User: What surface does this 63-residue minibinder cover on its target, a DinB-like domain-containing protein from Chloroflexota?

Target: MRLAEKKGRVLMTTDVNIDNLIAEVEEVVAKGIAYVQDNAESEVKIDIWTPREVLCHWIYWHAATAEGMETAASGEGPHRIYADTDEMNARSVGRKSGVSVAWLVEEMEELQERLASAARAMPDINAVVVVRGDGSEATGAQRLETIVQHWNEHLGEMAEAAAQA

Starting binder: MIRIPKEVFFNYYLWAKAQNEKDGSVSKAHVERFASLLENSGDTVEIEFSKEEKKAYRRWSLE

A model of the two together, with the target as the first chain:
């Protein structure tokens, strides 16, 4: 184990982490889509969002991440978000008012394909892909990890809220 | 068929009009269709987007 870690560190870090992270994102996206489809008309909120609105929020951040991976890979630098996070989250939900869950699922499925492709195409998954309004940065790897973490957190929150409704 | 609040659709229309004027990435026919829908709608705009209109709307909604 330690000899393999010392000797093959680069190989294990590069290949295994990227493929595993993409697979984890694909799994959580499938779970999130299924949940929102099963709860398409729910008015039960986590904080201020219904399940449909959570999907709108997820779509925004998937798109921002994929764009940043693509522009970082092309040498154009990270995707920059100038508005604060709360403003961008509210805009992403508001602009999709009236859009059906079926529309959103189709959009999310296309974005997941785009994201996975963009991640695999990055020369360096540790390059910065997103800069937020407060100046904080996230690398490609960090964005993949954050997506998995936050989707699972939202799924847990929605399930708990539904049980208490 | 989807129902978009008129205020939201109007903001999309303004963006679409600007894209047409800038470089034609949204066609004049689409902009004219959207203007007609706005004039003839109440509090919501009922629309079945074409494939190209849907793509443009998704782009706008994420900007």
């Amino acid at each position: 184990m330690r000899l393999a870690e010392k000797k093959g560190r680069v190989l294990m870090t590069t290949d295994v982490n990227i493929d595993n992270l993409i697979a984890e994102v694909e799994e959580v996206v499938a779970k999130g889509i299924a949940y929102v489809q099963d709860n398409a008309e729910s008015e039960v909120k986590i904080d201020i969002w219904t399940p449909r609105e959570v999907l709108c929020h997820w779509i925004y951040w998937h798109a921002a991440t994929a764009e940043g991976m693509e522009t970082a890979a092309s040498g154009e630098g990270p995707h920059r978000i100038y508005a604060d996070t709360d403003e961008m989250n509210a805009r992403s939900v508001g602009r999709k008012s009236g859009v059906s869950v079926a529309w959103l699922v189709e959009e999310m499925e296309e974005l997941q394909e785009r994201l996975a492709s963009a991640a695999r195409a990055m020369p360096d998954i540790n390059a910065v892909v997103v800069v937020r309004g407060d100046g904080s940065e996230a690398t490609g790897a960090q964005r993949l990890e954050t997506i998995v973490q936050h989707w699972n957190e939202h799924l847990g929150e929605m399930a708990e809220a539904a049980a208490q409704a | 068929m989807i129902r978009i609040p008129k205020e939201v659709f109007f903001n999309y229309y303004l963006w679409a009009k600007a894209q047409n004027e800038k470089d034609g990435s949204v066609s004049k026919a689409h902009v004219e269709r959207f203007a007609s829908l706005l004039e003839n709608s109440g509090d919501t705009v009922e629309i079945e987007f074409s494939k190209e209109e849907k793509k443009a709307y998704r782009r706008w909604s994420l900007e």

Expert: It covers a mostly helical patch made of the target's I59, Y60 and A63, basic R91, R95 and K96, loop residue S97, aromatic W103, and acidic E106, E107 and E110. All structures and binding outcomes here are computed rather than measured.

User: Binder Y57 rests on target W103 and hydrogen-bonds to the backbone of target R95. So if I introduce Y57F, does binding go down?

Expert: No, predicted binding holds steady. F57 lies against target V99 and W103, which suggests the hydroxyl is dispensable. The starting design stays the running best.

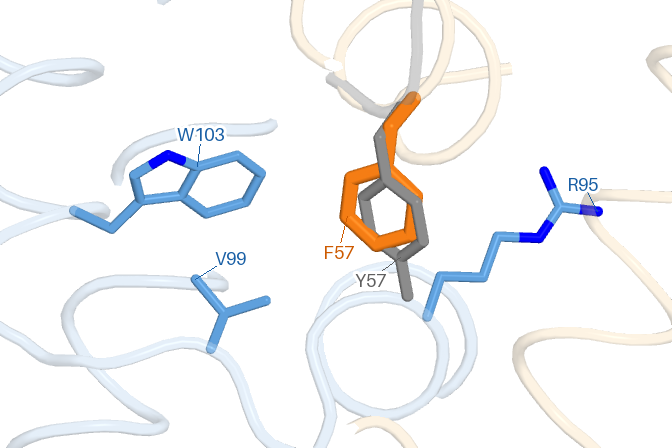
Binder swap Y57F beside target R95, V99 and W103, with the old side chain gray, the new one orange and target residues blue. These views use one predicted model apiece and draw its polar contacts as dashes; the text goes by what most predictions agree on, which may be fewer bonds.

User: Binder I2 and K54 both touch target W103, and K54 forms a salt bridge with target E106. Describe the change in predicted affinity from I2N with K54M.

Expert: Predicted affinity falls. Neither new residue keeps a stable contact, and the binder sits differently. Lost support around target W103 may be responsible, but the swaps' effects cannot be separated.

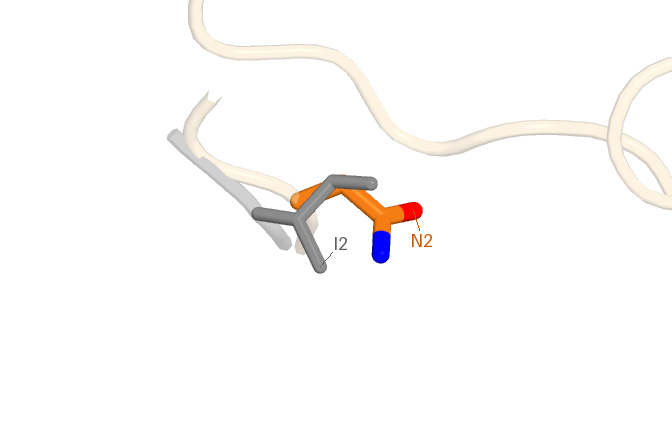
Binder swap I2N, with the old binder overlaid on the new pose and no target residue close enough to draw.

User: Binder S50 has no lasting target contact, while L62 nestles against target I59, Y60 and A63. Should I expect S50G with L62Q to boost binding?

Expert: No, expect a decline. Q62 touches target Y60 and A63 and hydrogen-bonds to Y60's backbone, but loses I59. Binder Y57 also leaves target W103. G50 makes no contact, though glycine could loosen its loop, so either swap may be responsible.

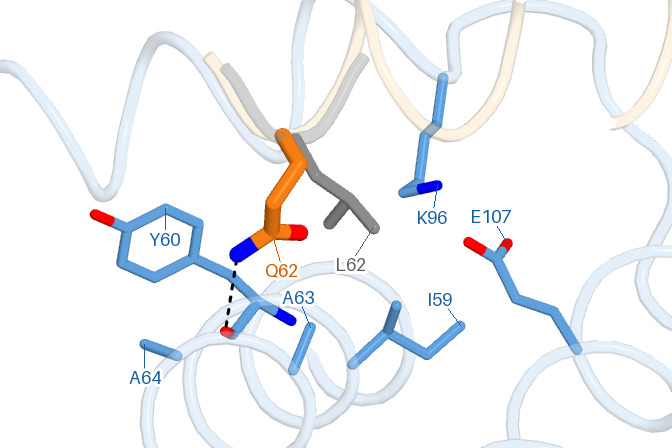
Binder swap L62Q among target I59, Y60, A63, K96 and E107.

User: Binder E63 hydrogen-bonds through its backbone to target R91 and R95. If I introduce E63Y, does binding go down?

Expert: Yes, it is predicted to drop. Y63 keeps those bonds, and binder S61 gains contact with target R95, so the contacts don't explain the decline.

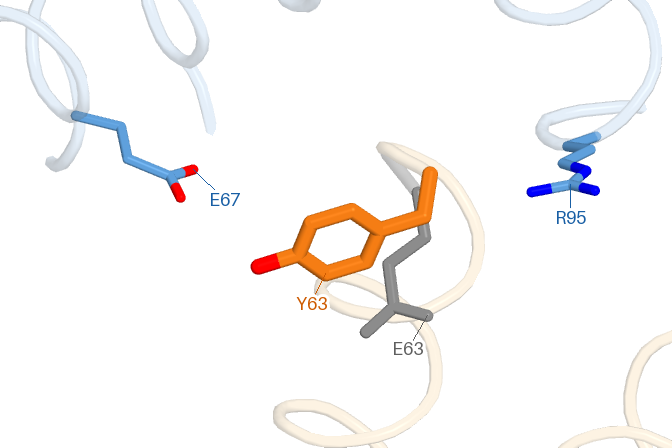
Binder swap E63Y near target E67 and R95.

User: Binder R58 lies against target W103 and E107, hydrogen-bonds to W103's backbone, and forms salt bridges with E106, E107 and E110. How does R58M change predicted affinity?

Expert: It falls sharply, and this candidate cannot be placed reliably on the target. Methionine is long but neutral, so it probably cannot replace arginine's hold on the acidic cluster.

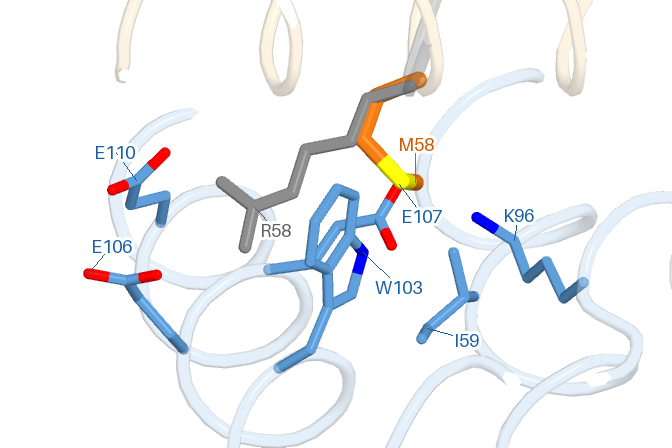
Binder swap R58M overlaid on the earlier pose, near target W103, E106, E107 and E110.

User: Should I expect R58L, replacing that same salt-bridging arginine, to boost binding?

Expert: No, expect a steep decline. The binder shifts to another pose, where L58 has no stable partner. The missing charge and hydrogen bonding are again the likely cause.

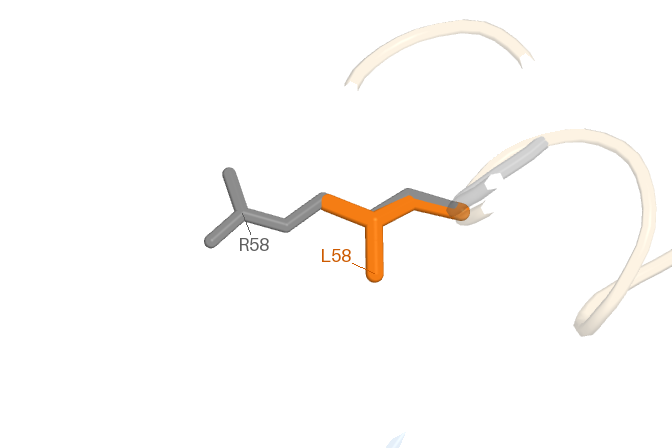
Binder swap R58L, with the old binder overlaid on the new pose and no target residue within drawing range.

User: Binder V8, in the first helix, touches target R95. If I introduce V8Q, does binding go down?

Expert: Yes, modelled binding drops. Q8 still touches target R95, and binder S61 now does too. The contacts offer no clear cause, though a compact nonpolar side chain may fit better here.

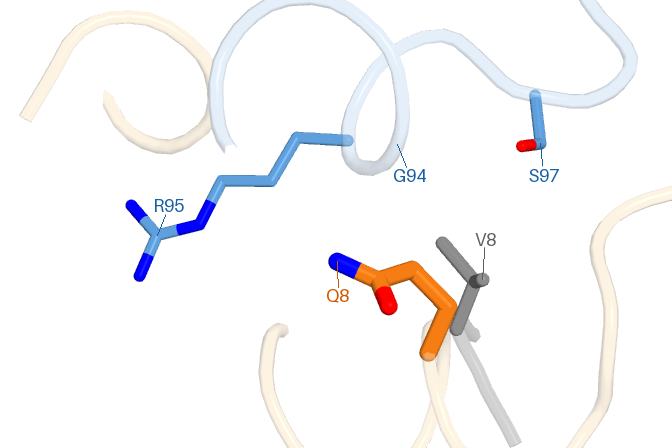
Binder swap V8Q beside target G94, R95 and S97.

User: Binder L62 ends the third helix, against target I59, Y60 and A63. Describe the change in predicted affinity from L62N.

Expert: Predicted affinity rises. N62 gives up target I59, keeps Y60 and A63, and hydrogen-bonds to K96 and E107. Its short amide probably suits a site with both a basic and an acidic partner. Nearby, binder S61 touches target R95 and now bonds to K96 through its own backbone, while binder Y57 loses its bond to R95. L62N is carried forward in the running best.

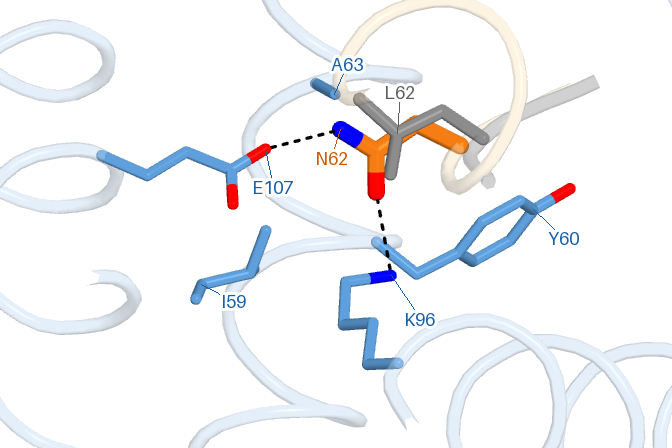
Binder swap L62N among target I59, Y60, A63, K96 and E107.

User: Binder R58 now bridges to target E106 and E110 and still contacts W103 and E107. Should I expect R58I to boost binding?

Expert: No, expect a decline. I58 rests on target W103 and E107 without the salt bridges or the hydrogen bond. Packing alone seems a poor substitute for arginine.

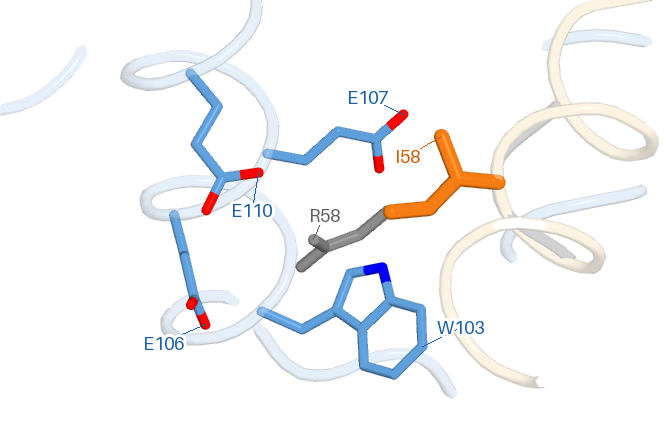
Binder swap R58I beside target W103, E106, E107 and E110.

User: Binder K54 touches target W103 and pairs with E106, while binder N62 bonds to target K96 and E107. If I introduce K54I with N62M, does binding go down?

Expert: Yes, predicted binding drops steeply. I54 keeps target W103 and M62 touches target Y60, A63 and A64, but both positions lose their polar links. Binder R58 also lets go of target W103 and E106. The polar network probably suffers as a whole, and neither swap can be singled out.

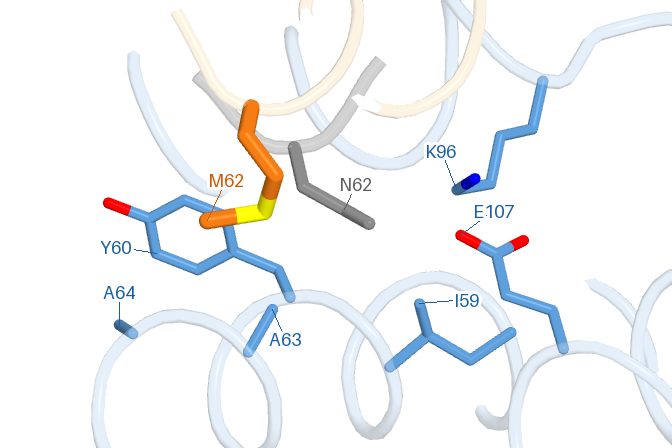
Binder swap N62M among target Y60, A63, A64, K96 and E107.

User: Binder V8 touches target R95, and binder Y57 touches target W103. What happens to predicted affinity with V8I and Y57W together?

Expert: It falls. Both larger residues keep their partners, but binder S61 loses contact with target R95. Extra bulk at either position may disturb the fit.

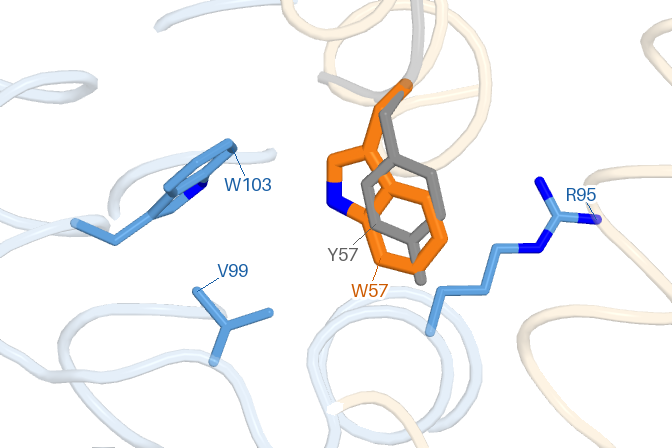
Binder swap Y57W beside target R95, V99 and W103.

User: Binder N62 hydrogen-bonds to target K96 and E107. Should I expect N62E to boost binding?

Expert: No, a decline is predicted. E62 touches target A63, E107 and L111 but makes neither bond. Its negative charge sits near that of E107, so repulsion probably adds to the cost.

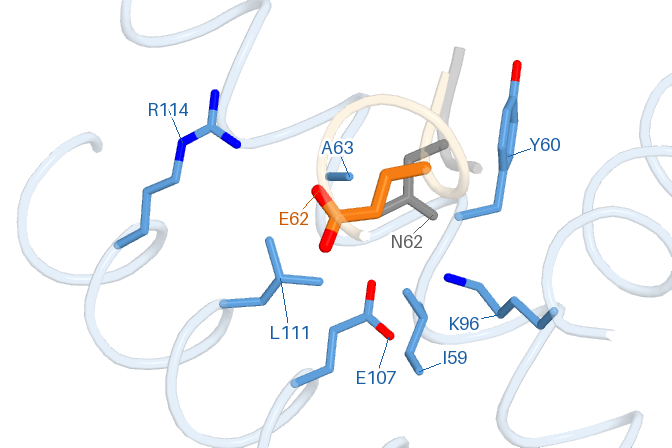
Binder swap N62E among target A63, K96, E107 and L111.

User: Binder F49 reaches target W103 from a loop, and binder E63's backbone bonds to target R95. If I introduce F49R with E63R, does binding go down?

Expert: Yes, computed binding drops sharply, and no trustworthy pose emerges. Losing an aromatic partner for target W103 could matter, as could adding positive charge near target R95. This candidate cannot distinguish them.

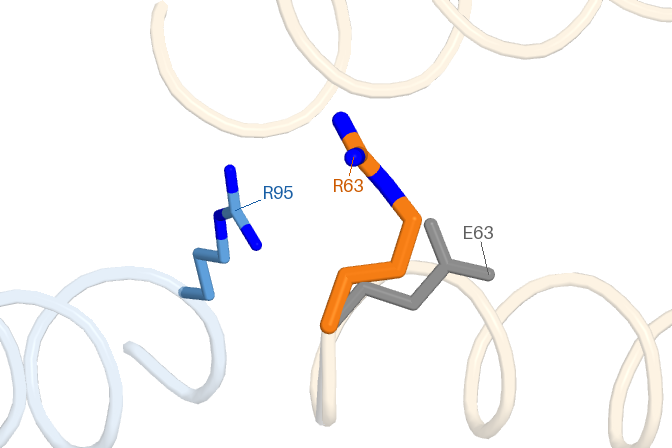
Binder swap E63R near target R95.

User: Binder K54 lies on target W103 and pairs with E106. Describe the change in predicted affinity from K54E alone.

Expert: Predicted affinity falls. E54 still touches target W103, but now puts a negative charge beside E106. Turning attraction into repulsion is the likely cause.

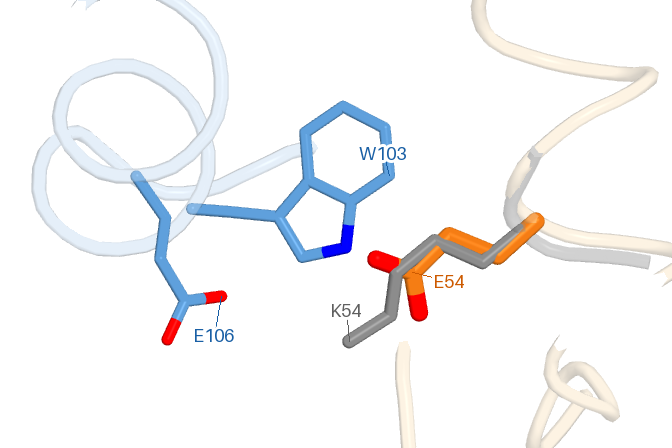
Binder swap K54E beside target W103 and E106.

User: Binder N62 touches target Y60 and A63 while bonding to K96 and E107. Should I expect N62F to boost binding?

Expert: No, expect a decline. The ring spreads across target Y60, A63, A64, E67 and H79, but the amide's bonds vanish, and binder E63 loses its bond to target R95. Broader contact apparently doesn't repay those losses.

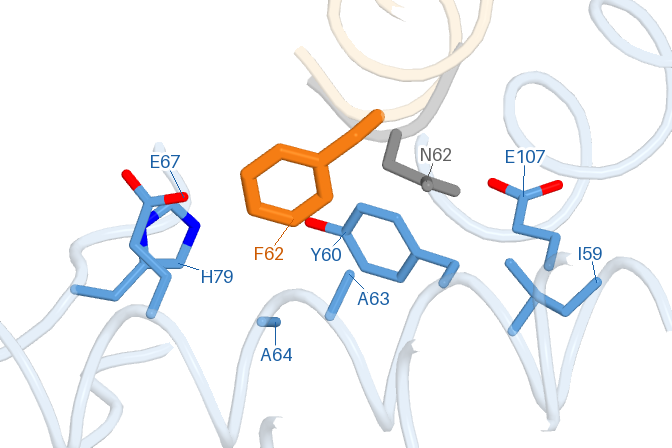
Binder swap N62F among target Y60, A63, A64, E67 and H79.

User: Binder R59, in the third helix, has no regular target partner. If I introduce R59K, does binding go down?

Expert: No, it is predicted to hold steady. K59 has no partner either and keeps the charge, which probably explains the tolerance. The running best retains R59.

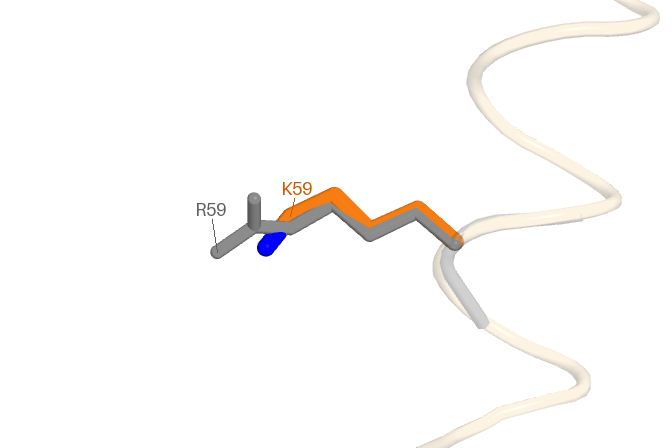
Binder swap R59K, with no target residue close enough to draw.

User: Binder I4, in the first strand, only grazes target S97. Describe the change in predicted affinity from I4Y.

Expert: It falls a long way. Y4 finds no stable contact, and neighboring binder P5 loses target S97. The larger ring may disrupt how the strand sits.

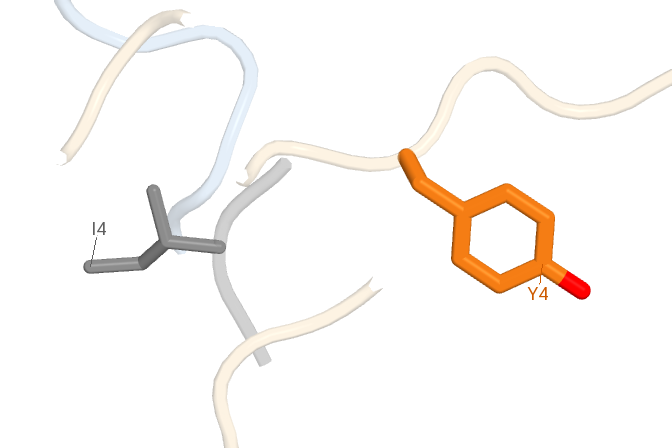
Binder swap I4Y, with the old binder overlaid on the new pose and no target residue near enough to show.

User: Binder I2 touches target W103, while binder Y12, in the first helix, has no lasting target contact. Should I expect I2Q with Y12F to boost binding?

Expert: Yes, a boost is predicted. Q2 keeps target W103, adds V99, and hydrogen-bonds to both the side chain and backbone of S100. F12 remains without a partner. The amide's grip on the target loop is a plausible reason, although Y12F could contribute through the binder's fold. Both swaps join the running best.

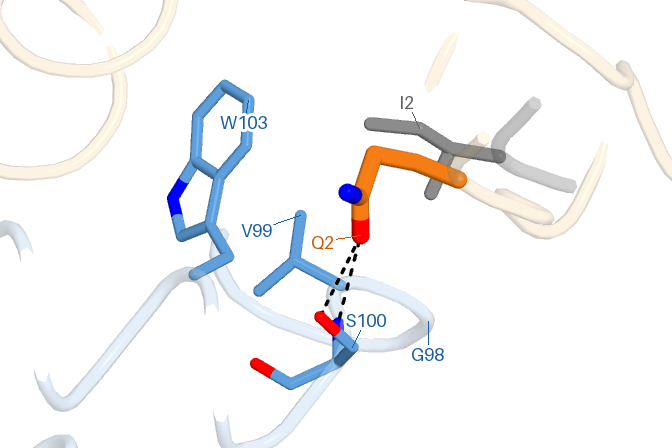
Binder swap I2Q beside target G98, V99, S100 and W103.

User: Binder N62 still touches target Y60 and A63 and bonds to K96 and E107. If I introduce N62H, does binding go down?

Expert: Yes, predicted binding drops. H62 bonds to target E107 and touches A63 and L111, but loses K96 and Y60. The ring seems unable to link both charged partners as asparagine does.

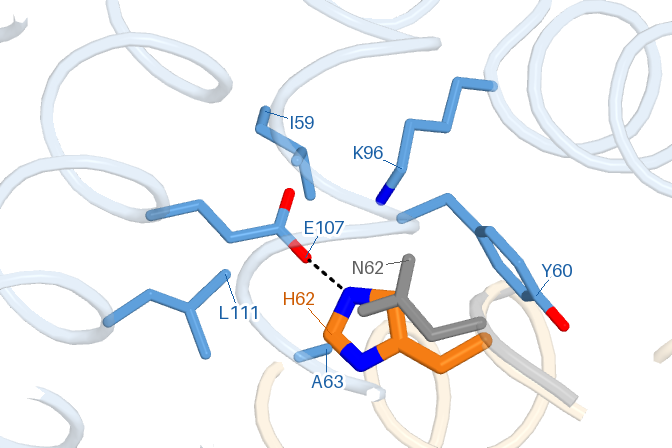
Binder swap N62H among target Y60, A63, K96, E107 and L111.

User: Which candidate comes out best overall?

Expert: The one carrying I2Q, Y12F and L62N, which has a confidently modelled interface and is predicted to bind far better than the start.

Its sequence: MQRIPKEVFFNFYLWAKAQNEKDGSVSKAHVERFASLLENSGDTVEIEFSKEEKKAYRRWSNE

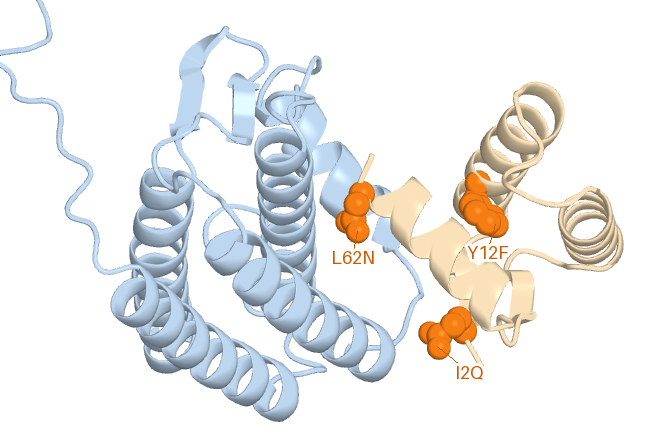
The whole final complex, with the target pale blue, the binder pale orange and side chains that differ from the start as orange spheres.

User: What does this target want from a binder?

Expert: The predictions favor an interface carried by the binder's third helix. Arginine at 58 and lysine at 54 meet the target's acidic cluster, and join binder F49 and a tyrosine or phenylalanine at 57 around target W103. At binder position 62, they favor asparagine, whose short amide links target K96 and E107. Binder V8, W60, S61 and the backbone of E63 hold target R95. Along the target's loop, they favor binder I4, P5 and glutamine at 2, the last seen only together with F12.

They disfavor nonpolar replacements for binder R58, negative charge at 54 or 62, larger residues at 62, glutamine at 8, and tyrosine at 4 or 63. Where the target is charged, matched salt bridges and hydrogen bonds generally fare better than added bulk.